# How a nanobody fits an HMA domain, side chain by side chain

Our starting design is a nanobody that sits across the strands of an HMA domain-containing protein from Carnobacterium and reaches onto the neighbouring helices.

Target sequence: MSKVLFQIEPLECAGCAQKIANQVNTLKGIDFVKVFPQLGKILISFDSKKLSLSKVEETILQTGHPIYSKITA

Starting nanobody: ELQLVESGGGLVQAGGSLTVSCAASGRTSSIAPMGWSRQAPGKERELVAVIIDDGFTFYADTVKGRFTISRDNAKNTLYLQMNSLKPEDTAMYYCAAMLRDDPVIGYWGQGTQVTVSG

Backbone model:
Amino acid sequence: MSKVLFQIEPLECAGCAQKIANQVNTLKGIDFVKVFPQLGKILISFDSKKLSLSKVEETILQTGHPIYSKITA
Amino acid sequence: ELQLVESGGGLVQAGGSLTVSCAASGRTSSIAPMGWSRQAPGKERELVAVIIDDGFTFYADTVKGRFTISRDNAKNTLYLQMNSLKPEDTAMYYCAAMLRDDPVIGYWGQGTQVTVSG
């Protein structure tokens, strides 16, 4: 499993965070997603054989939240 | 209910070391990631370190190589070993935990103060 930690803008509403998690969870190959709204962090574990990092990034961007940085493992 | 209680903070000189601990009680079998965040006066809270239930870890660049996160599952206790401390590490340190089945809602402790004088 590959891991990535994204930085976005801190989120003020729980609904915004849940929308991101719901959209990411629609992707085949996601192991889990955890959103830290007050920190603007999104932690994702995924199978890189089934799902590309760029598709995960695209999915987050489509929720309307620019990605400021990422740390991959 | 999951409860988190931090301890081990204190005053330490620059270059020194300190370990902070976080005791978890309640719904501990449902915990997936745990981590530490910190907040310095006048600054936003920042993520310091995360440990996942398979033992994988992330660190903020500002602490990488100096801090080590670990977890004792038998004691339901999370640790942060802080070495080579700098005045910039002065902050309230908060333990965080998220439940396996909830991608958003997390739990935070009350915090433990770490002050690095130098």
């Amino acid at each position: 499993m590959s891991k990535v930690l994204f930085q976005i803008e801190p989120l003020e509403c729980a609904g915004c965070a849940q929308k991101i998690a719901n959209q990411v969870n629609t992707l085949k190959g996601i192991d889990f997603v955890k959103v830290f709204p007050q920190l603007g962090k999104i932690l994702i574990s995924f199978d890189s054989k089934k799902l590309s990092l760029s598709k995960v990034e695209e999915t987050i961007l489509q929720t309307g939240h620019p990605i400021y940085s990422k740390i991959t493992a | 209910e999951l409860q988190l209680v931090e301890s081990g903070g204190g005053l330490v000189q620059a270059g020194g070391s300190l370990t902070v601990s976080c005791a978890a009680s309640g719904r501990t079998s449902s915990i997936a990631p745990m981590g530490w965040s910190r907040q310095a006066p006048g600054k936003e809270r920042e993520l310091v370190a995360v440990i996942i239930d398979d033992g994988f870890t992330f660190y903020a660049d500002t602490v990488k190589g100096r801090f080590t996160i670990s977890r004792d599952n038998a004691k339901n206790t999370l640790y942060l070993q802080m070495n080579s401390l700098k005045p910039e590490d002065t902050a309230m340190y908060y333990c965080a935990a998220m439940l396996r089945d909830d991608p958003v809602i997390g739990y935070w402790g009350q915090g433990t103060q770490v002050t690095v004088s130098g």

All structures and binding effects here come from computation, not measurement. Residues are numbered sequentially along each chain, not by an antibody scheme.

In the binder's CDR2, Phe58 lies across target Lys3, Leu5, Leu43, Ile71 and Ala73, while Asp54 forms a salt bridge with that lysine. Pro33 in CDR1 rests against target Lys34. The CDR3 backbone hydrogen-bonds to target Lys34 and Val35, and framework residues Arg45 and Leu47 meet target Leu39.

## Variant 1

In the model, do Pro33 to Tyr and Asp54 to Glu tighten or loosen the complex?

Prediction: They loosen it.

Pro33 originally touches target Lys34, and Asp54 pairs with target Lys3. The variant cannot be placed reliably, so we cannot tell whether the bulky ring, the longer acid or both are responsible.

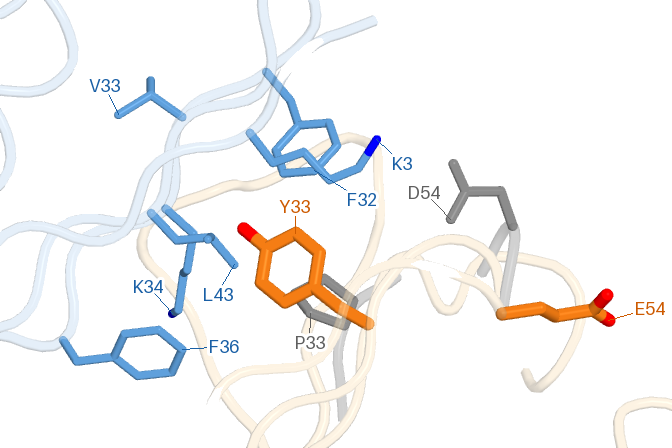
Pro33 to Tyr and Asp54 to Glu near target Lys3 and Lys34, with old side chains gray, new ones orange and target residues blue. Only one of the repeated predictions is pictured each time, with dashes for its possible hydrogen bonds; a bond that most other predictions lack is treated as absent in the text.

## Variant 2

What's the likely effect of Val104 to Leu?

Prediction: Likely a loss in binding.

Val104 sits against Ala17 and Gln18 on a target helix. Leucine's extra carbon may be awkward there, but the variant's position is too uncertain to show new contacts.

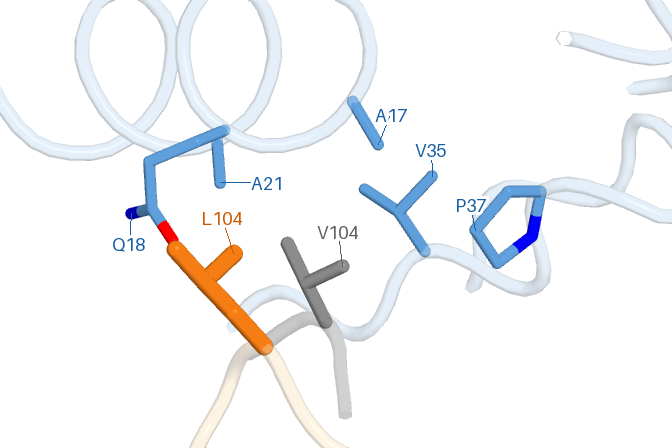
Val104 to Leu, overlaid on the earlier design's pose, near target Ala17 and Gln18.

## Variant 3

What happens to binding when the nanobody carries Phe56 to Ser and Val104 to Leu?

Prediction: It probably stays level, so the starting design remains the running best.

Phe56 contacts target Lys3 and Ala73, whereas serine only grazes the lysine. Leu104 meets target Ala17 and Val35. Since that leucine alone is unfavourable, the smaller residue at 56 may be compensating.

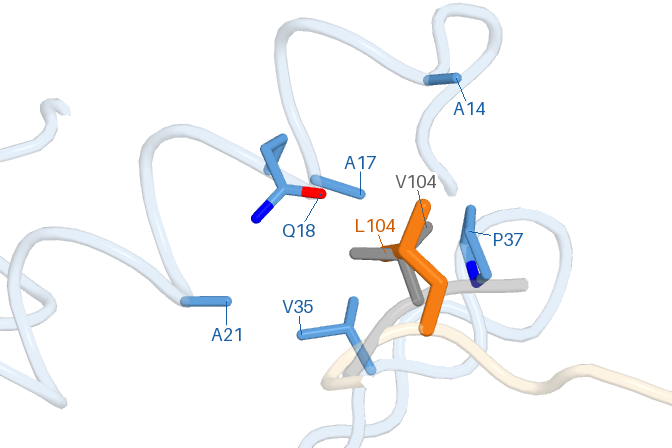
Val104 to Leu beside target Ala17, Gln18 and Val35.

## Variant 4

Is the Phe56 to Thr variant predicted to be the better binder?

Prediction: Yes, and it becomes the running best.

Threonine gives up target Ala73 but stays against target Lys3. A small polar side chain plausibly suits this charged neighbour better than a large hydrophobic ring does.

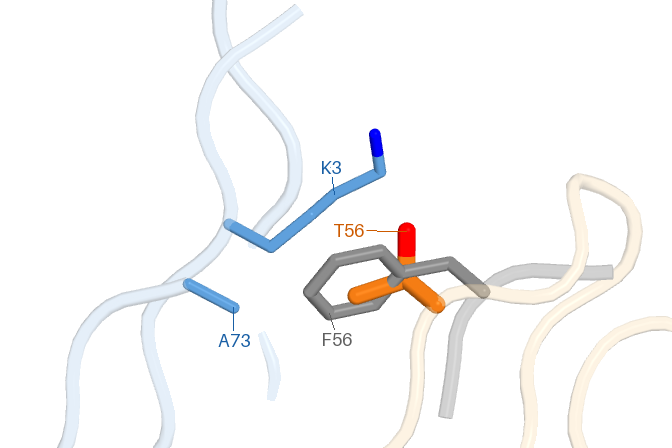
Phe56 to Thr beside target Lys3 and Ala73.

## Variant 5

Does Phe58 to Asp tighten or loosen the modelled complex?

Prediction: It loosens it greatly.

In the running best, Phe58 covers target Lys3, Val4, Leu5, Leu43, Ile71 and Ala73. With aspartate, no dependable arrangement emerges. Removing the ring and putting a charge against this mostly hydrophobic patch is probably costly.

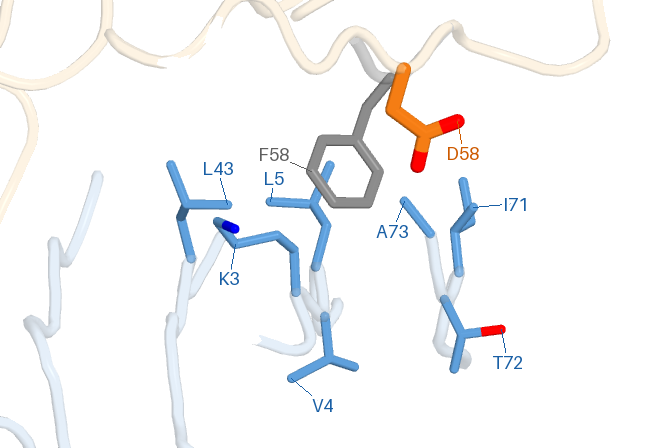
Phe58 to Asp, overlaid on the earlier design's pose, near target Leu5, Leu43 and Ile71.

## Variant 6

What's the likely effect of Pro33 to Val with Gly106 to Asp?

Prediction: Likely a gain in binding, and both mutations carry forward.

Pro33 touches target Lys34 and Leu43, while valine contacts target Phe32 and Leu43, a more hydrophobic pairing. Asp106 brushes target Phe36 and Pro37, where glycine has no steady contact. Either mutation could supply the gain.

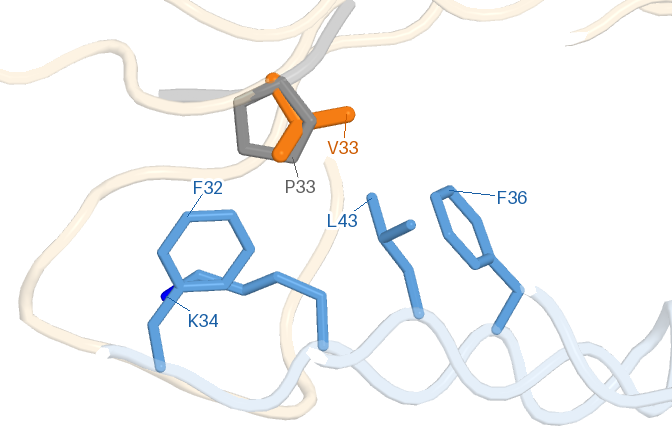
Pro33 to Val among target Phe32, Lys34 and Leu43.

## Variant 7

What happens to binding with Ala32 to Arg and Val50 to Leu?

Prediction: It probably improves a great deal, making this the running best.

Ala32 only skims target Lys34, and Val50 hardly reaches target Leu43. Arginine now lies against target Phe32 and Lys34, and leucine against target Leu5 and Phe36. Binder Val104 also picks up target Val35. The longer side chains seem to fill spare space, though their contributions cannot be separated.

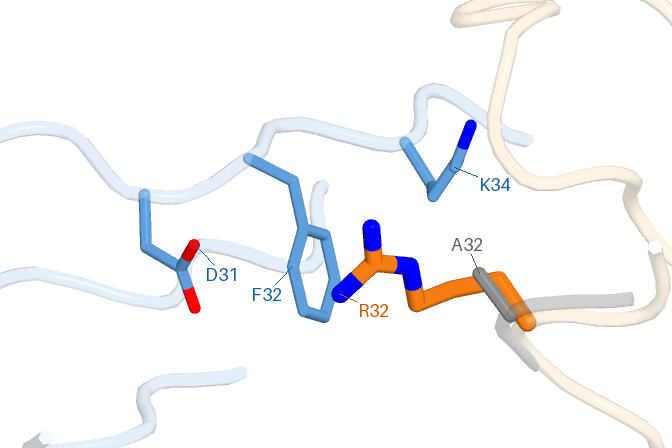
Ala32 to Arg beside target Asp31, Phe32 and Lys34.

## Variant 8

Is the Ile52 to Phe variant predicted to bind better?

Prediction: No, far worse.

Ile52 fits among target Lys3, Phe32 and Leu43, and the replacement loses Phe32. Nearby, binder Arg32 trades target Lys34 for a salt bridge with target Asp31, and Leu50 shifts from target Phe36 to Leu43. The ring may be too bulky, unsettling its neighbours.

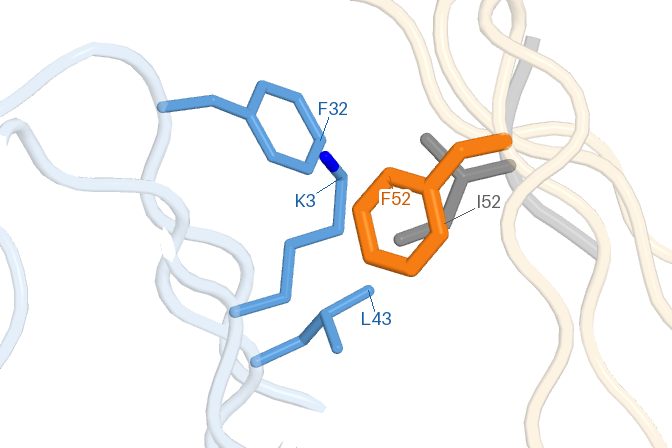
Ile52 to Phe among target Lys3, Phe32 and Leu43.

## Variant 9

In the model, do Arg32 to Tyr and Val104 to Leu tighten or loosen the complex?

Prediction: They loosen it.

Tyrosine keeps target Phe32 but loses Lys34, and position 104 moves from target Ala17 and Val35 to Gln18. Binder Leu99, Arg100 and Asp102 lose their backbone hydrogen bonds to target Lys34. A new salt bridge from Asp106 to that lysine apparently fails to compensate.

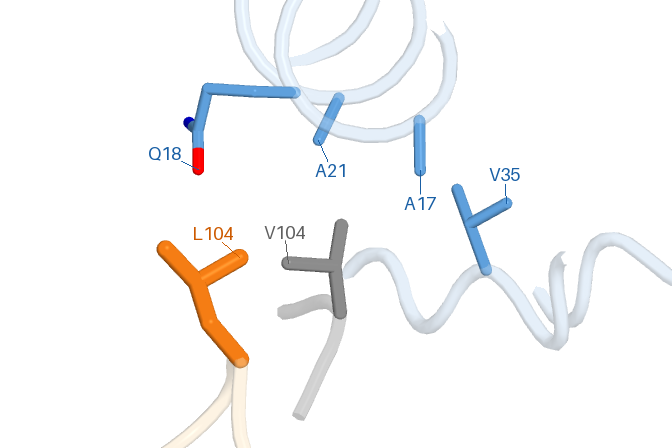
Val104 to Leu near target Ala17, Gln18 and Val35.

## Variant 10

What's the likely effect of Met98 to Leu with Asp102 to Trp?

Prediction: Likely weaker binding.

Leucine retains methionine's contacts with target Lys34 and Phe36, and tryptophan keeps the backbone bond to that lysine. Elsewhere, Val104 swaps target Val35 for Pro37, and Arg32 pairs with target Asp31. These contacts do not clearly explain the loss.

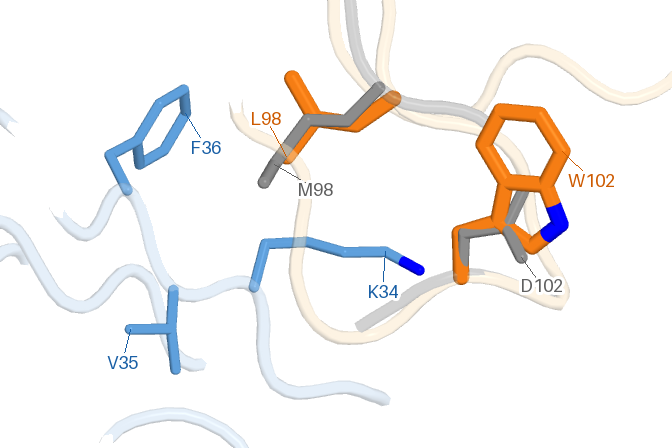
Met98 to Leu and Asp102 to Trp around target Lys34, Val35 and Phe36.

## Variant 11

What happens to binding when the nanobody carries Phe58 to Leu and Val104 to Gly?

Prediction: It probably deteriorates sharply.

Of the broad patch under Phe58, leucine reaches only target Ala73. Glycine gives up valine's hold on target Ala17 and Val35. Thinning the hydrophobic packing at both sites together may explain the size of the drop.

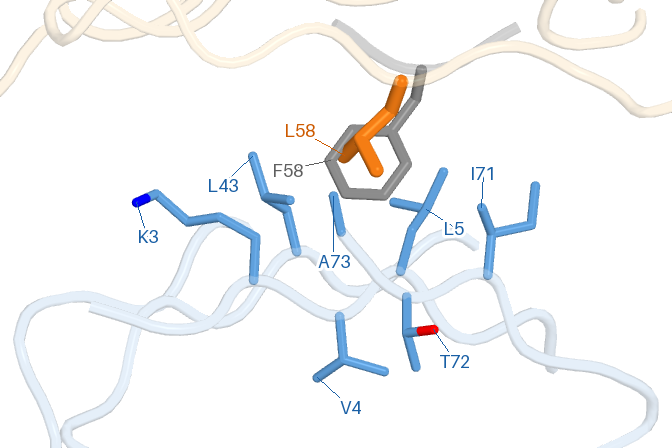
Phe58 to Leu near target Leu5, Ile71 and Ala73.

## Variant 12

Is the variant with Asp102 to Tyr and Pro103 to Gly predicted to bind better?

Prediction: No, much worse.

Position 102 loses its backbone bond to target Lys34. Glycine preserves proline's backbone bond with target Val35 but not its contact with target Ala21. Without proline's rigid ring the loop may be floppier, although neither mutation is tested alone.

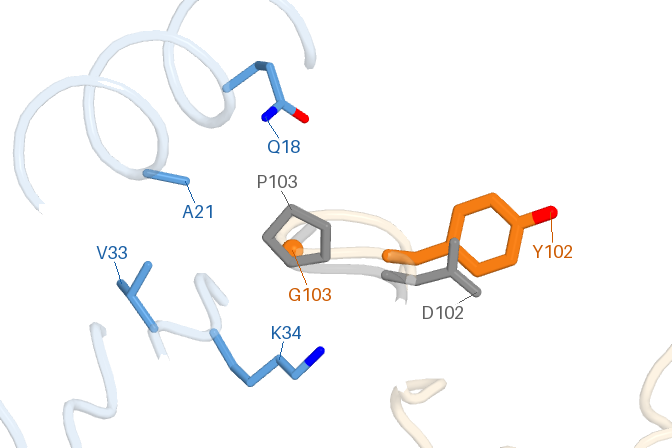
Asp102 to Tyr and Pro103 to Gly near target Ala21 and Lys34.

## Variant 13

Do Phe58 to Ser and Asp102 to Met tighten or loosen the modelled complex?

Prediction: They loosen it severely.

Serine merely grazes target Leu5, leaving most of the ring's patch uncovered. Methionine keeps the backbone bond to target Lys34, so the visible loss is at 58, though both mutations may contribute.

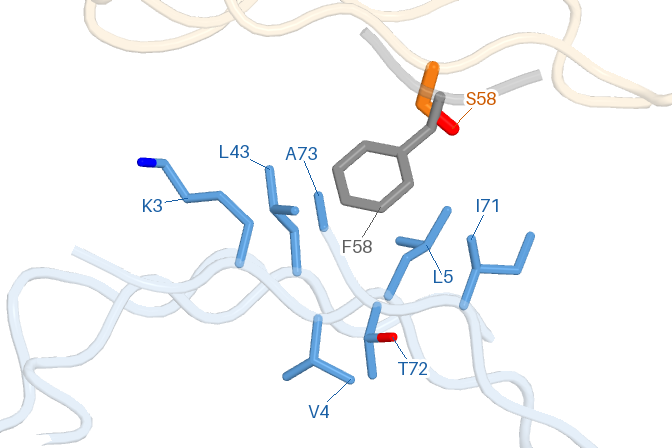
Phe58 to Ser over target Leu5, Leu43 and Ile71.

## Variant 14

What's the likely effect of Leu99 to Val with Asp101 to Leu?

Prediction: Likely a loss in binding.

Leu99 bonds to target Lys34 through its backbone, and Asp101 lightly touches the same residue. Neither replacement makes steady contact. Binder Arg100 also loses its bond to the lysine while Val104 gains one, suggesting that the loop settles less favourably.

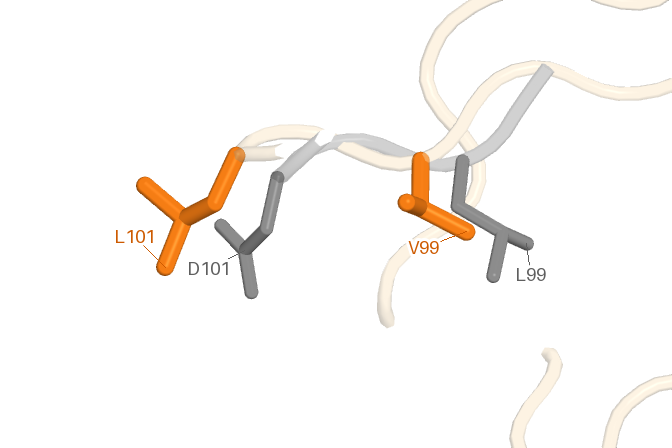
Leu99 to Val and Asp101 to Leu, with no target residue close enough to draw.

## Variant 15

What happens to binding with Arg32 to Leu and Val104 to Leu?

Prediction: It probably deteriorates.

Like arginine, Leu32 touches target Phe32 and Lys34. Leu104 keeps target Ala17 but exchanges Val35 for Gln18. The outcome matches that of Leu104 alone, though removing arginine's charge could also matter.

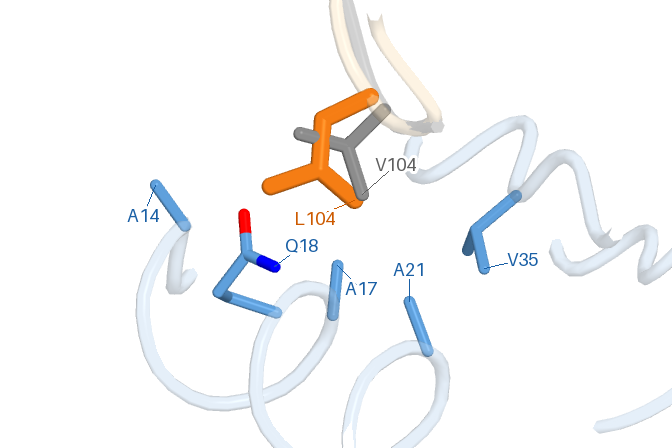
Val104 to Leu beside target Ala17, Gln18 and Val35.

## Variant 16

Is the Asp106 to Tyr variant predicted to be the better binder?

Prediction: No, it is comparable, and Asp106 stays.

Where aspartate brushes target Phe36 and Pro37, tyrosine rests on the proline and hydrogen-bonds to target Gln38. However, Val104 loses target Val35 and binder Trp108 loses target Leu39, so the gains and losses may cancel.

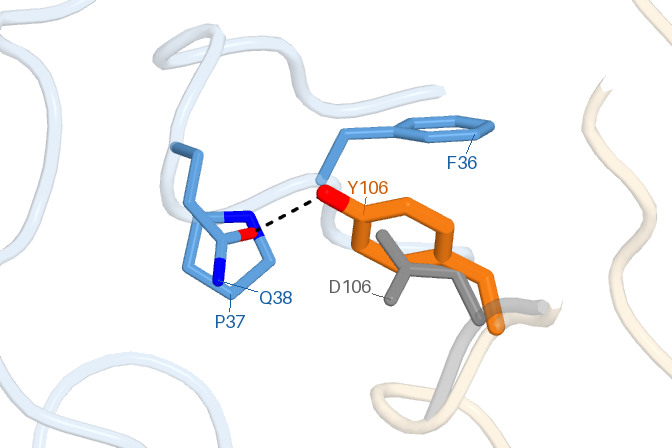
Asp106 to Tyr beside target Phe36, Pro37 and Gln38.

## Variant 17

In the model, do Phe58 to Leu and Asp102 to Tyr tighten or loosen the complex?

Prediction: Neither. Modelled binding is about the same, and the running best stands.

Leu58 again retains only target Ala73, while Tyr102 this time keeps the backbone bond to target Lys34. The contacts do not explain why so much lost packing is tolerated. Each mutation also appears in a far worse pair, a reminder not to blame one member of a pair too quickly.

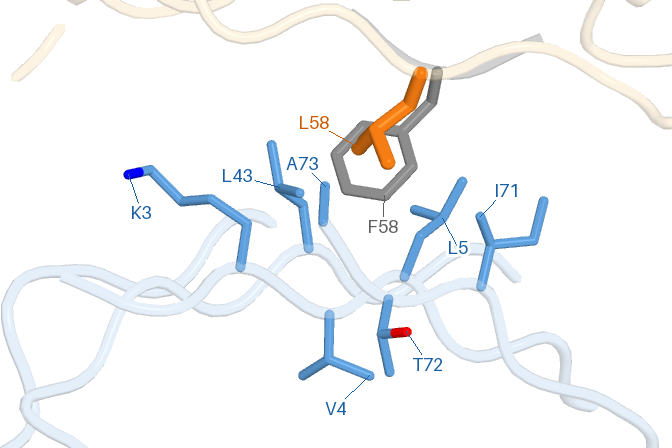
Phe58 to Leu over target Leu5, Leu43 and Ala73.

## What this target wants

The best design is variant 7, predicted to bind far better than the start, with a confidently modelled interface. It carries Ala32 to Arg, Pro33 to Val, Val50 to Leu, Phe56 to Thr and Gly106 to Asp.

Final nanobody: ELQLVESGGGLVQAGGSLTVSCAASGRTSSIRVMGWSRQAPGKERELVALIIDDGTTFYADTVKGRFTISRDNAKNTLYLQMNSLKPEDTAMYYCAAMLRDDPVIDYWGQGTQVTVSG

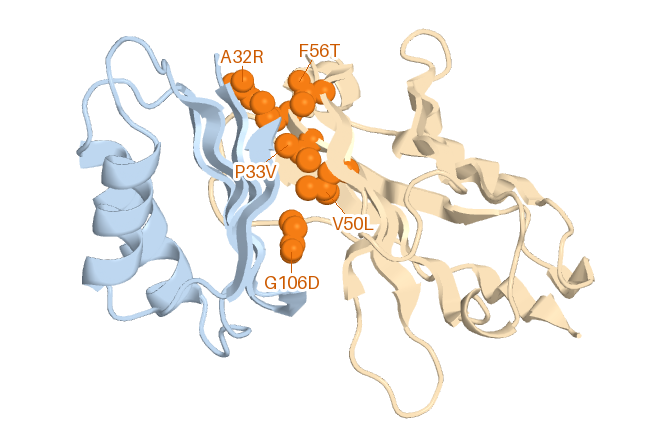
The final complex, with the target pale blue, the binder pale orange and side chains that differ from the start as orange spheres.

The predictions favour well-fitted hydrophobic cover on the target's strands, supplied by binder Val33, Leu50, Ile52, Phe58 and Met98. Alongside these, the best design has a long arginine at 32, and a small polar threonine at 56 that joins Asp54 beside target Lys3. Framework Arg45, Leu47 and Trp108 gather around target Leu39.

In CDR3, they favour a loop whose backbone at 99, 100 and 102 reaches target Lys34, with a rigid Pro103 and a compact Val104 against the target helix. Position 106 accepts aspartate or tyrosine.

They argue against an aromatic ring at 52, small polar or charged residues at 58, and leucine at 104. Glycine at 103 or 104 also looks risky, although that evidence comes only from paired mutations.